# Designing a nanobody against a DUF86 domain-containing protein

An arginine stands out on the helical face of this target, a DUF86 domain-containing protein, holding a positive charge beside a patch of hydrophobic side chains. The binder is a nanobody. Every structure and outcome here is a computer prediction, judged at the interface, and none is a measurement.

Target sequence: MERNDRIYVLHAVDAAEKALEISGRIQRKDLDSDEIYGLALIRLLEIIGEAANLVSADFQEKYPAIPWKHMISMRNRLIHGYFDINYDIVWDTVKNDLPPLIKSLKQALK

Starting nanobody: QVQLVETGGGLVQAGGSLRLSCAASGNISSIFLTGWFRQAPGKQRELVAAIFEGGDPGYADSVKGRFTISRDNTKGSVYLQMNSLKPEDTAVYYCAALTISSSGNVNLYWGRGTQVTVSS

Predicted complex (target, then binder):
Amino acid sequence: MERNDRIYVLHAVDAAEKALEISGRIQRKDLDSDEIYGLALIRLLEIIGEAANLVSADFQEKYPAIPWKHMISMRNRLIHGYFDINYDIVWDTVKNDLPPLIKSLKQALK
Amino acid sequence: QVQLVETGGGLVQAGGSLRLSCAASGNISSIFLTGWFRQAPGKQRELVAAIFEGGDPGYADSVKGRFTISRDNTKGSVYLQMNSLKPEDTAVYYCAALTISSSGNVNLYWGRGTQVTVSS
């Protein structure tokens, strides 16, 4: 495994795990009342996409089951502008998409 | 543990400018996100601007193009430059920081707020 690719995959895992930690401490309704949590979740999703975008094409081809394009575009699907946010989609992305993503990324690190 | 102190509020004529400062102390390396919020009398507190470690700043539509959030990387201070102020900008402005520790613990800290009053 290329040293740089491994570092970027570790960054994506770290960001995803942090997003799950935040979502586990709050309820969906807290995104409406305490916008700072929604901001944090969106930034963590951006970090996942930034990390995936830095992973080499060769590494991405080696692990085609990992949804690289979905990771890269994750922020764009959730918002168009920081304050035009669909918090239902943010919440669902974190709760439903990140756990299997973490599993797949960790398999690539073995 | 993070402590936040806002300064720079005051009274200004419409069309004028103010610069708010948020001084952070304590475990500032754990700060993931700093935001400026404001609360006008009888209204809900609203997000005005935010800045992330390593990320671009974001702004509410009502202030975009007039306000600029920035950070002094050496001191960890965060600033809000407010230009072309309107009476509608009158509020108490709060700095808030969300921290994420190396162990994943999440905490939210608020400053005491600073009053901004824009007269017509």
């Amino acid at each position: 495994m290329e040293r740089n690719d491994r570092i970027y995959v570790l960054h994506a895992v770290d960001a995803a795990e942090k997003a799950l930690e935040i979502s586990g401490r709050i309820q969906r309704k807290d995104l409406d009342s305490d916008e700072i949590y929604g901001l944090a979740l969106i930034r963590l999703l951006e970090i996942i996409g930034e990390a995936a975008n830095l992973v080499s094409a060769d590494f991405q081809e080696k692990y085609p089951a990992i949804p690289w394009k979905h990771m890269i575009s994750m922020r764009n699907r959730l918002i168009h502008g920081y304050f035009d946010i669909n918090y239902d989609i943010v919440w669902d992305t974190v709760k439903n998409d990140l756990p299997p993503l973490i599993k797949s990324l960790k398999q690539a690190l073995k | 543990q993070v402590q936040l102190v806002e300064t720079g509020g005051g009274l200004v004529q419409a069309g004028g400018s103010l610069r708010l400062s948020c001084a952070a102390s304590g475990n500032i390396s754990s700060i993931f996100l700093t935001g400026w919020f404001r609360q006008a009398p009888g209204k809900q507190r609203e997000l005005v601007a935010a800045i992330f470690e390593g990320g671009d700043p974001g702004y509410a539509d009502s202030v975009k193009g007039r306000f600029t959030i920035s950070r002094d990387n050496t001191k960890g201070s965060v600033y809000l430059q407010m230009n072309s102020l309107k009476p509608e900008d009158t509020a108490v402005y709060y700095c808030a920081a969300l921290t994420i520790s190396s162990s994943g613990n999440v905490n939210l800290y608020w400053g005491r707020g600073t009053q901004v009053t824009v007269s017509s």

Numbering runs sequentially along each chain, with no antibody scheme, and the arginine is the target's R43. At the start, nanobody F32 and L33 in CDR1 and F52 in CDR2 together cover R43 and the nearby target residues I36, L39, A40, L44, I47 and Y82. Framework residues F37 and L47 add packing, while CDR3 stretches from the target's I36 and Y37 to its K18, I22 and R25.

Each step makes a substitution in the current lead, the best nanobody so far, and only a predicted improvement is carried forward.

## Step 1: F52L

Would you keep the F52L variant or drop it?

Drop it; predicted binding suffers. The CDR2 phenylalanine rests against the target's L39, R43 and Y82. Leucine still reaches R43 and Y82 but loses L39, which suggests that hydrophobicity alone is not enough and that the broad ring is needed to span this surface.

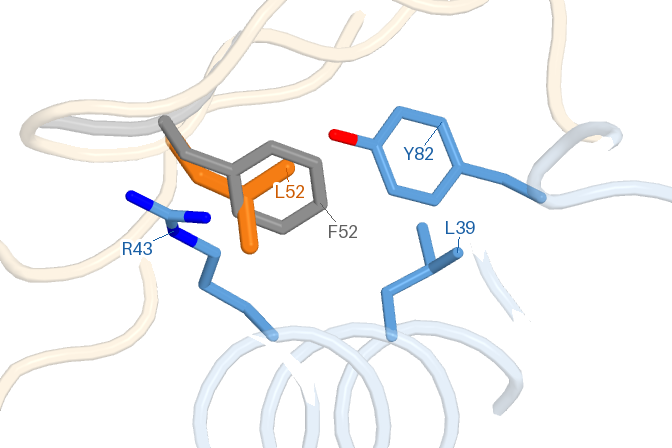
F52L, with the old side chain in gray, the new one in orange and target residues L39, R43 and Y82 in blue. The close-ups each come from a single predicted structure, whose polar contacts are dashed; the text counts only contacts that most of the models share.

## Step 2: L98I

Does binding survive L98I intact?

Yes, it is predicted to hold, and the current lead stays as it is. In CDR3, L98 lies against the target's I36, Y37 and A40. Isoleucine, equal in size but branched closer to the backbone, gives up A40, while nanobody V106 picks up target E21. The loss and gain may offset each other.

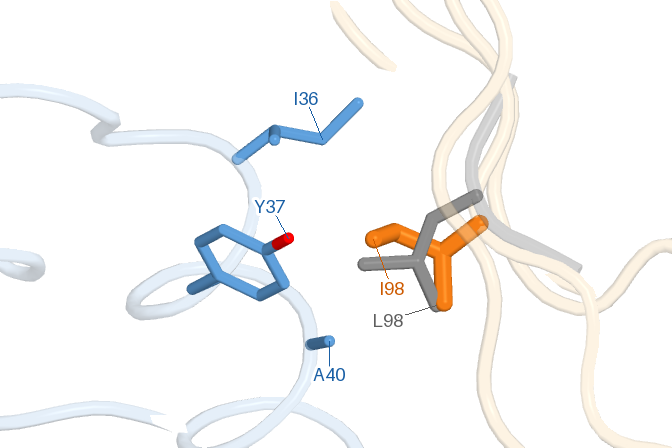
L98I beside target residues I36, Y37 and A40.

## Step 3: L98F

Is L98F positive, negative or null for affinity?

Negative, by the prediction. Where leucine fits against the target's I36, Y37 and A40, phenylalanine leaves the nanobody without a reliable placement. The ring may be too bulky for this space, though there are no trustworthy new contacts to confirm it.

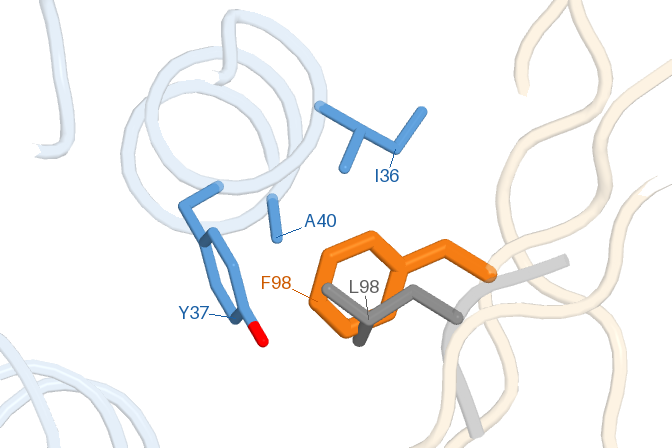
L98F with target residues I36, Y37 and A40.

## Step 4: E53V

Would you keep E53V or let it go?

Either way; computed binding hardly shifts, so E53 stays. This CDR2 glutamate only grazes the target's R43, and valine does the same. An acid near an arginine apparently adds little when the two do not actually pair.

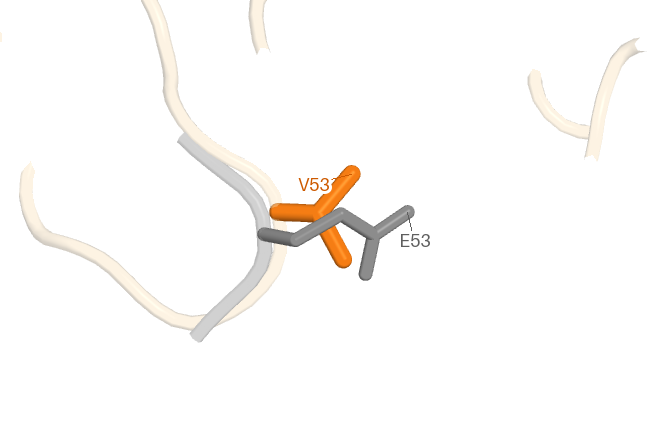
E53V, with no target residue close enough to be drawn.

## Step 5: F32I

Does binding come through F32I intact?

No, it is predicted to weaken. The CDR1 ring nestles among the target's A40, R43, L44 and I47. Isoleucine loses that packing and merely brushes target I22. A shorter, branched side chain probably cannot fill the space that the flat ring occupies.

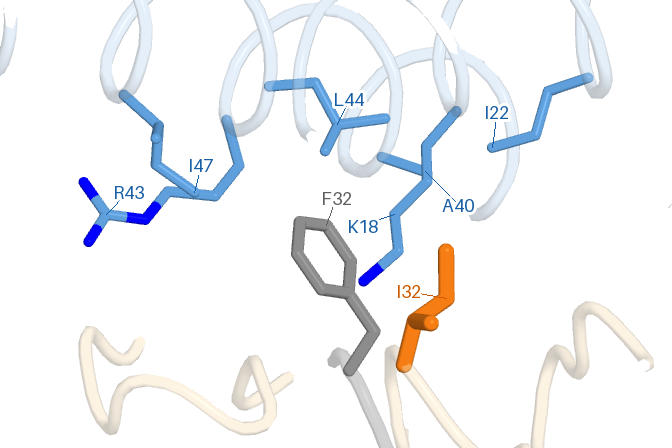
F32I among target residues K18, I22, A40, R43, L44 and I47.

## Step 6: L33K

How would you rate L33K for affinity: positive, negative or null?

Strongly negative, as modelled. L33 in CDR1 sits on the target's I36, L39 and A40, and with lysine no dependable binding arrangement emerges. The likely cause is the cost of burying a charge against nonpolar residues that offer it no partner.

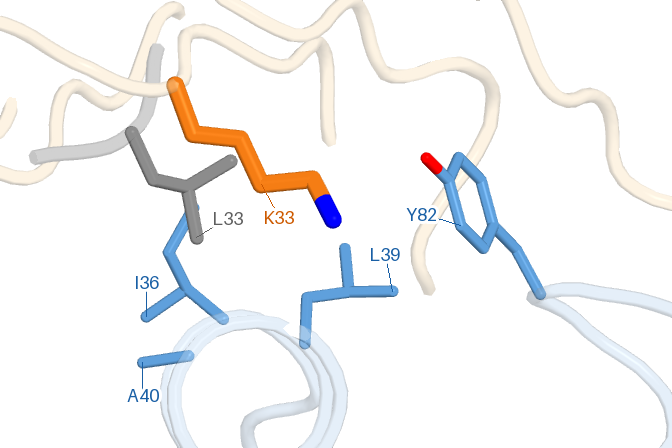
L33K with target residues I36, L39, A40 and Y82.

## Step 7: V106D

Would you keep the V106D variant or drop it?

Either would do; predicted binding is about the same, and V106 remains. The CDR3 valine leans on the target's I22 and R25, whereas aspartate only skims R25. Nanobody N105 loses its hydrogen bond to R25 and nanobody L98 leaves target A40, but nanobody N107 settles against R25. The loop seems able to rearrange at little net cost.

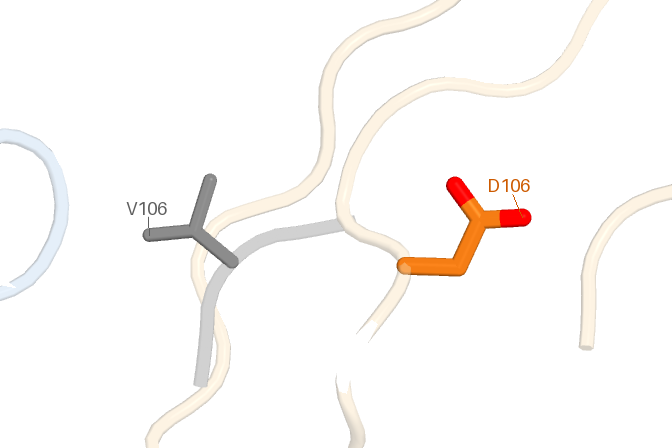
V106D, with the old binder laid onto the new pose and no target residue near enough to draw.

## Step 8: I100Y

Does binding survive I100Y intact?

No, modelled binding weakens. Both side chains at this CDR3 position lie against the target's K18. Elsewhere, nanobody L98 loses target Y37 while nanobody V106 gains target E21. The larger ring may nudge the loop away from useful packing, although the contacts at position 100 itself do not explain the decline.

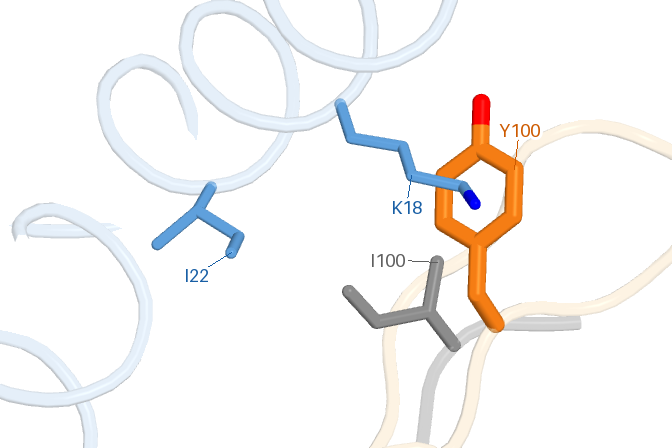
I100Y beside target residues K18 and I22.

## Step 9: F32P

Is F32P positive, negative or null for affinity?

Negative, and by a wide predicted margin. Phenylalanine engages the target's A40, R43, L44 and I47, but the proline variant cannot be placed with confidence. Proline lacks the reach of the aromatic side chain and restricts the backbone, so it may both empty this site and distort CDR1.

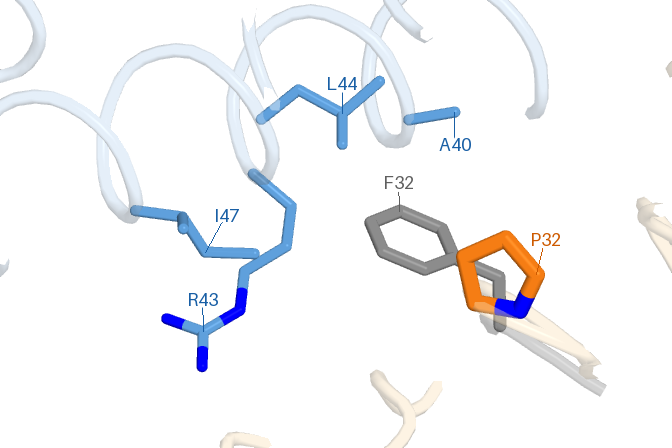
F32P with target residues A40, R43, L44 and I47.

## Step 10: A50G

Is A50G one to keep or one to drop?

Either; expected binding stays level, and the current lead retains alanine. Its methyl group in CDR2 makes only glancing contact with the target's L39, and glycine makes no lasting contact. There seems to be little here to lose.

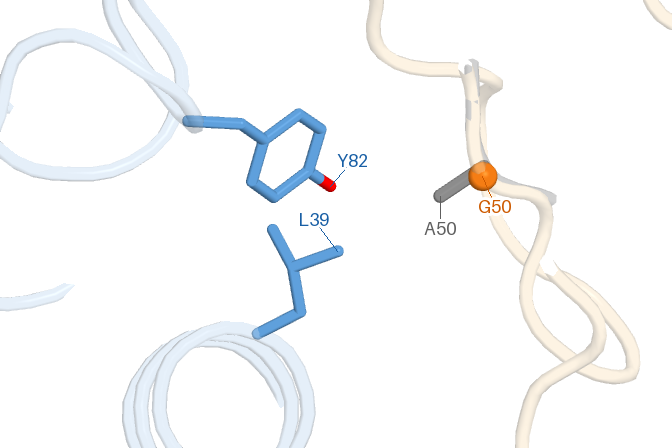
A50G near target residues L39 and Y82.

## Step 11: G54D

Does binding survive G54D intact?

Yes, and it is predicted to improve, so G54D joins the current lead. Glycine in CDR2 scarcely reaches the target's R43, whereas aspartate forms a salt bridge with it. The contrast with the dispensable nanobody E53 next door suggests that a charge pays off only when it is positioned to meet its partner.

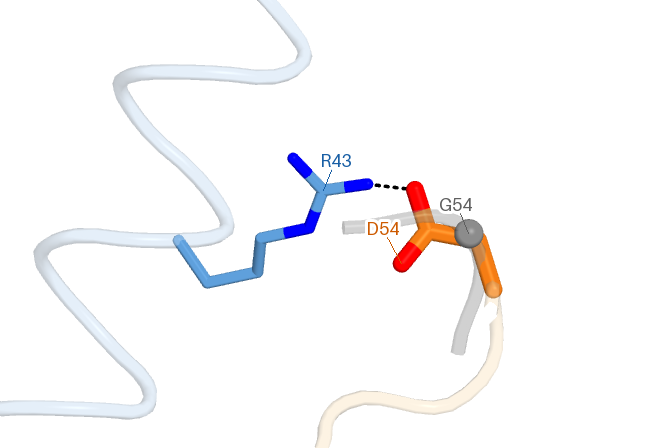
G54D beside target residue R43.

## Step 12: F52K

How would you rate F52K for affinity: positive, negative or null?

Sharply negative, in the prediction. In the current lead, F52 covers the target's L39 and R43; with lysine, the binding arrangement becomes uncertain. As with leucine, the ring is gone, and a positive charge between hydrophobic L39 and positive R43 probably compounds the loss.

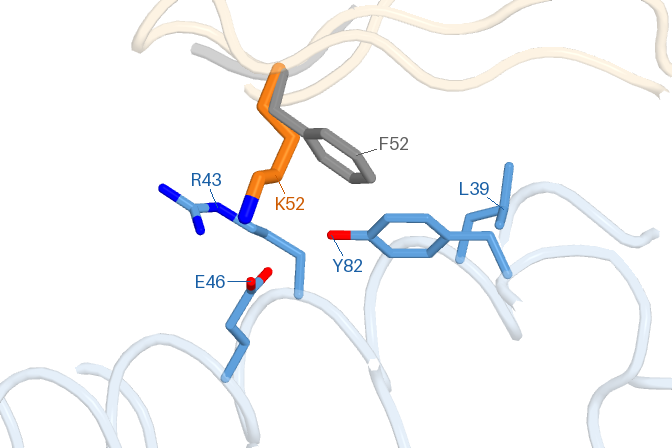
F52K, with the variant laid onto the earlier design's pose, near target residues L39, R43, E46 and Y82.

## Step 13: G104Y

Would you keep the G104Y variant or drop it?

Keep it; computed binding improves, and the current lead becomes G54D/G104Y. The CDR3 glycine hardly meets the target's E21. Tyrosine lies along target E17, K18 and E21 and hydrogen-bonds to D14, although nanobody L98 loses target A40. Tyrosine plausibly suits this polar helix because its ring can rest on the carbon stems of charged side chains while its hydroxyl finds a partner.

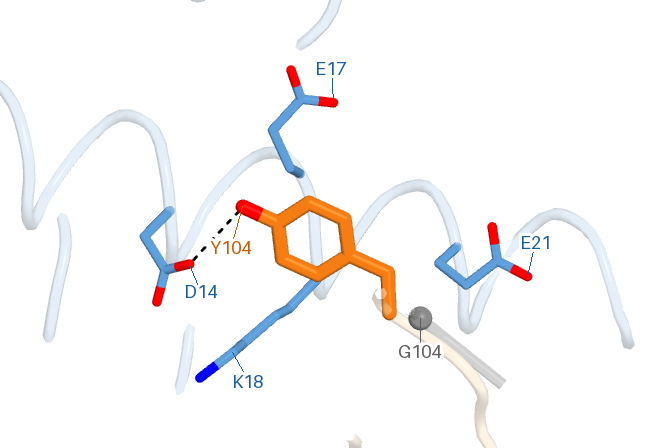
G104Y with target residues D14, E17, K18 and E21.

## Step 14: N105Q

Does binding come through N105Q intact?

Yes, intact as modelled, but with no gain to carry forward. N105 in CDR3 hydrogen-bonds to the target's R25 in the starting design, yet has no consistent partner in the current lead. Glutamine offers the same amide on a longer arm and finds none either.

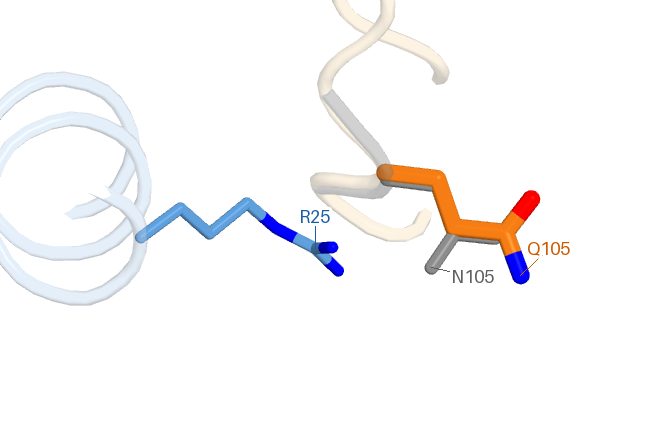
N105Q near target residue R25.

## Step 15: Y59R

Is Y59R positive, negative or null for affinity?

Positive, by the prediction, making the current lead G54D/Y59R/G104Y. The CDR2 tyrosine only brushes the target's F83, while arginine forms a salt bridge with target E35. Nanobody L47 and A60 lose their packing against F83, but the new charge pair appears to outweigh that cost.

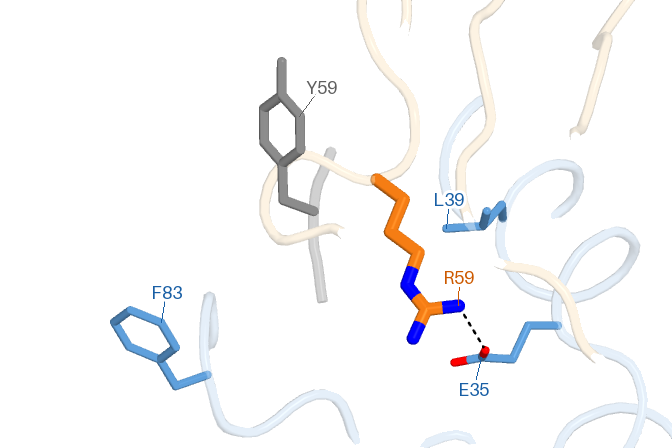
Y59R with target residues E35, L39 and F83.

## Step 16: G58M

Would you keep G58M or let it go?

Let it go; predicted binding suffers. Glycine in CDR2 just grazes the target's L39, and methionine packs against both L39 and Y82. However, neighboring nanobody R59 loses its salt bridge to target E35. The added hydrophobic contact seems to be worth less than the interaction it displaces.

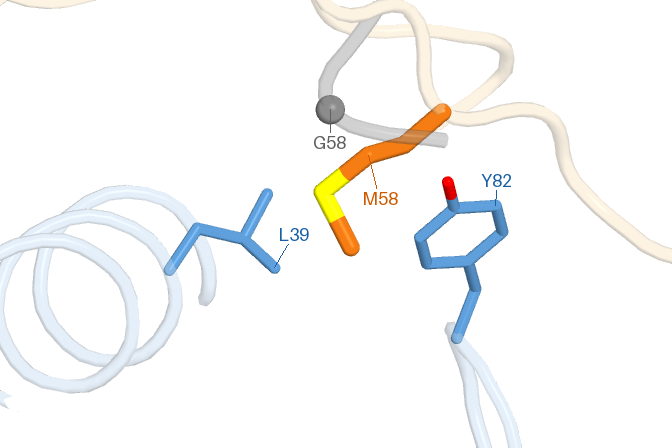
G58M, with the old binder laid onto the new pose, beside target residues L39 and Y82.

## Step 17: D56V

Does binding survive D56V intact?

Yes, it is expected to stay about the same, and D56 is retained. Aspartate and valine at this CDR2 position both sit at the fringe of the target's R43. Like nanobody E53, this acid forms no salt bridge there, which may be why its charge is not missed.

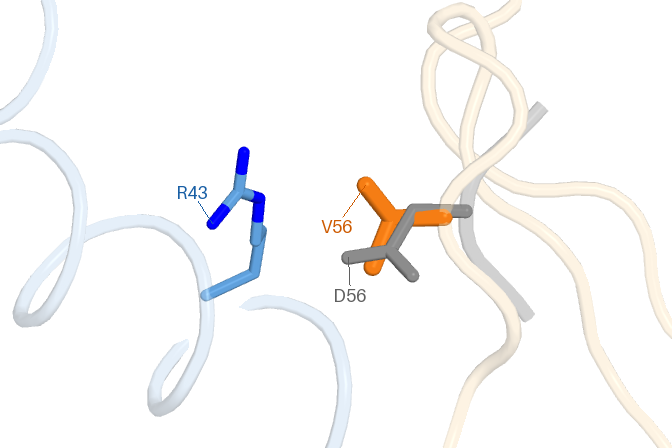
D56V near target residue R43.

## Step 18: L33V

How would you rate L33V for affinity: positive, negative or null?

Null, as computed, so leucine stays. In the current lead, L33 touches the target's I36 and A40. The shorter valine keeps I36 alone, while nanobody I100 gains target I22. Set beside the lysine result, this suggests that nonpolar character matters more than exact size at position 33.

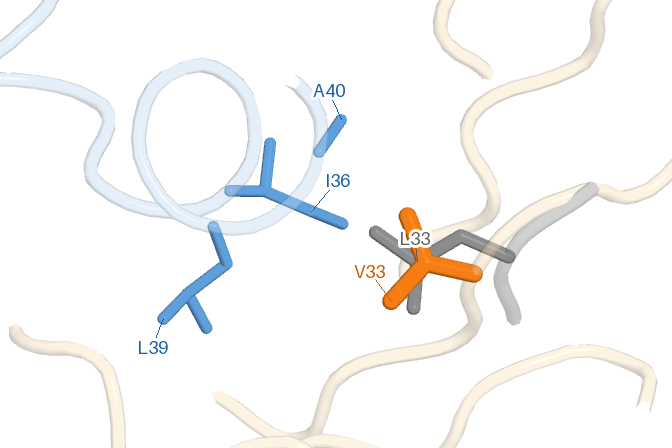
L33V with target residues I36, L39 and A40.

## Step 19: S101T

Would you keep the S101T variant or drop it?

Either way; predicted binding barely moves, and the current lead stands. Neither serine nor threonine at this CDR3 position stays in touch with the target, so the extra methyl group presumably has nothing to engage.

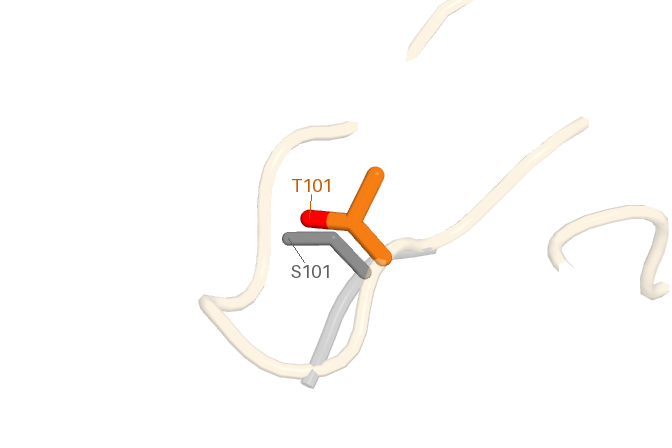
S101T, with no target residue close enough to be drawn.

## The resulting design

The best design overall is G54D/Y59R/G104Y. It is predicted to bind far better than the starting nanobody, and its interface is modelled with confidence.

Final nanobody: QVQLVETGGGLVQAGGSLRLSCAASGNISSIFLTGWFRQAPGKQRELVAAIFEDGDPGRADSVKGRFTISRDNTKGSVYLQMNSLKPEDTAVYYCAALTISSSYNVNLYWGRGTQVTVSS

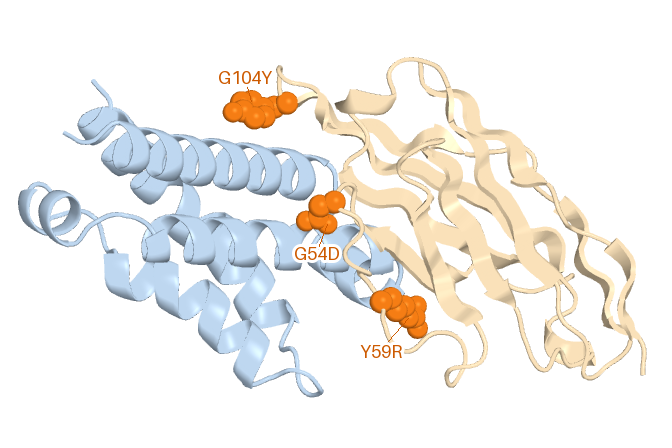
The whole final complex, with the target in pale blue, the binder in pale orange and the G54D/Y59R/G104Y side chains as orange spheres.

## What does this target want from a binder?

The predictions favor a hydrophobic center built around aromatic rings. Nanobody F32 lies against the target's A40, R43 and L44, and nanobody F52 against L39 and R43; every replacement tried at either position lowers predicted binding. Nearby, medium-sized aliphatic side chains suit the target's I36 and Y37: leucine or valine at nanobody position 33, and leucine or isoleucine at 98.

Around that center, the predicted gains come from positions that previously made only marginal contact. They favor aspartate at nanobody position 54 to pair with target R43, arginine at 59 to pair with target E35, and tyrosine at 104 to lie along target E17, K18 and E21 and hydrogen-bond to D14. Nanobody positions 50, 53, 56, 101, 105 and 106 appear indifferent to the single substitution tried at each.

The predictions argue most strongly against lysine at nanobody position 33 or 52 and proline at 32. They also disfavor the added bulk of phenylalanine at 98, tyrosine at 100 and methionine at 58. A larger side chain is expected to help only where its new contacts are worth more than the packing or salt bridge it disturbs.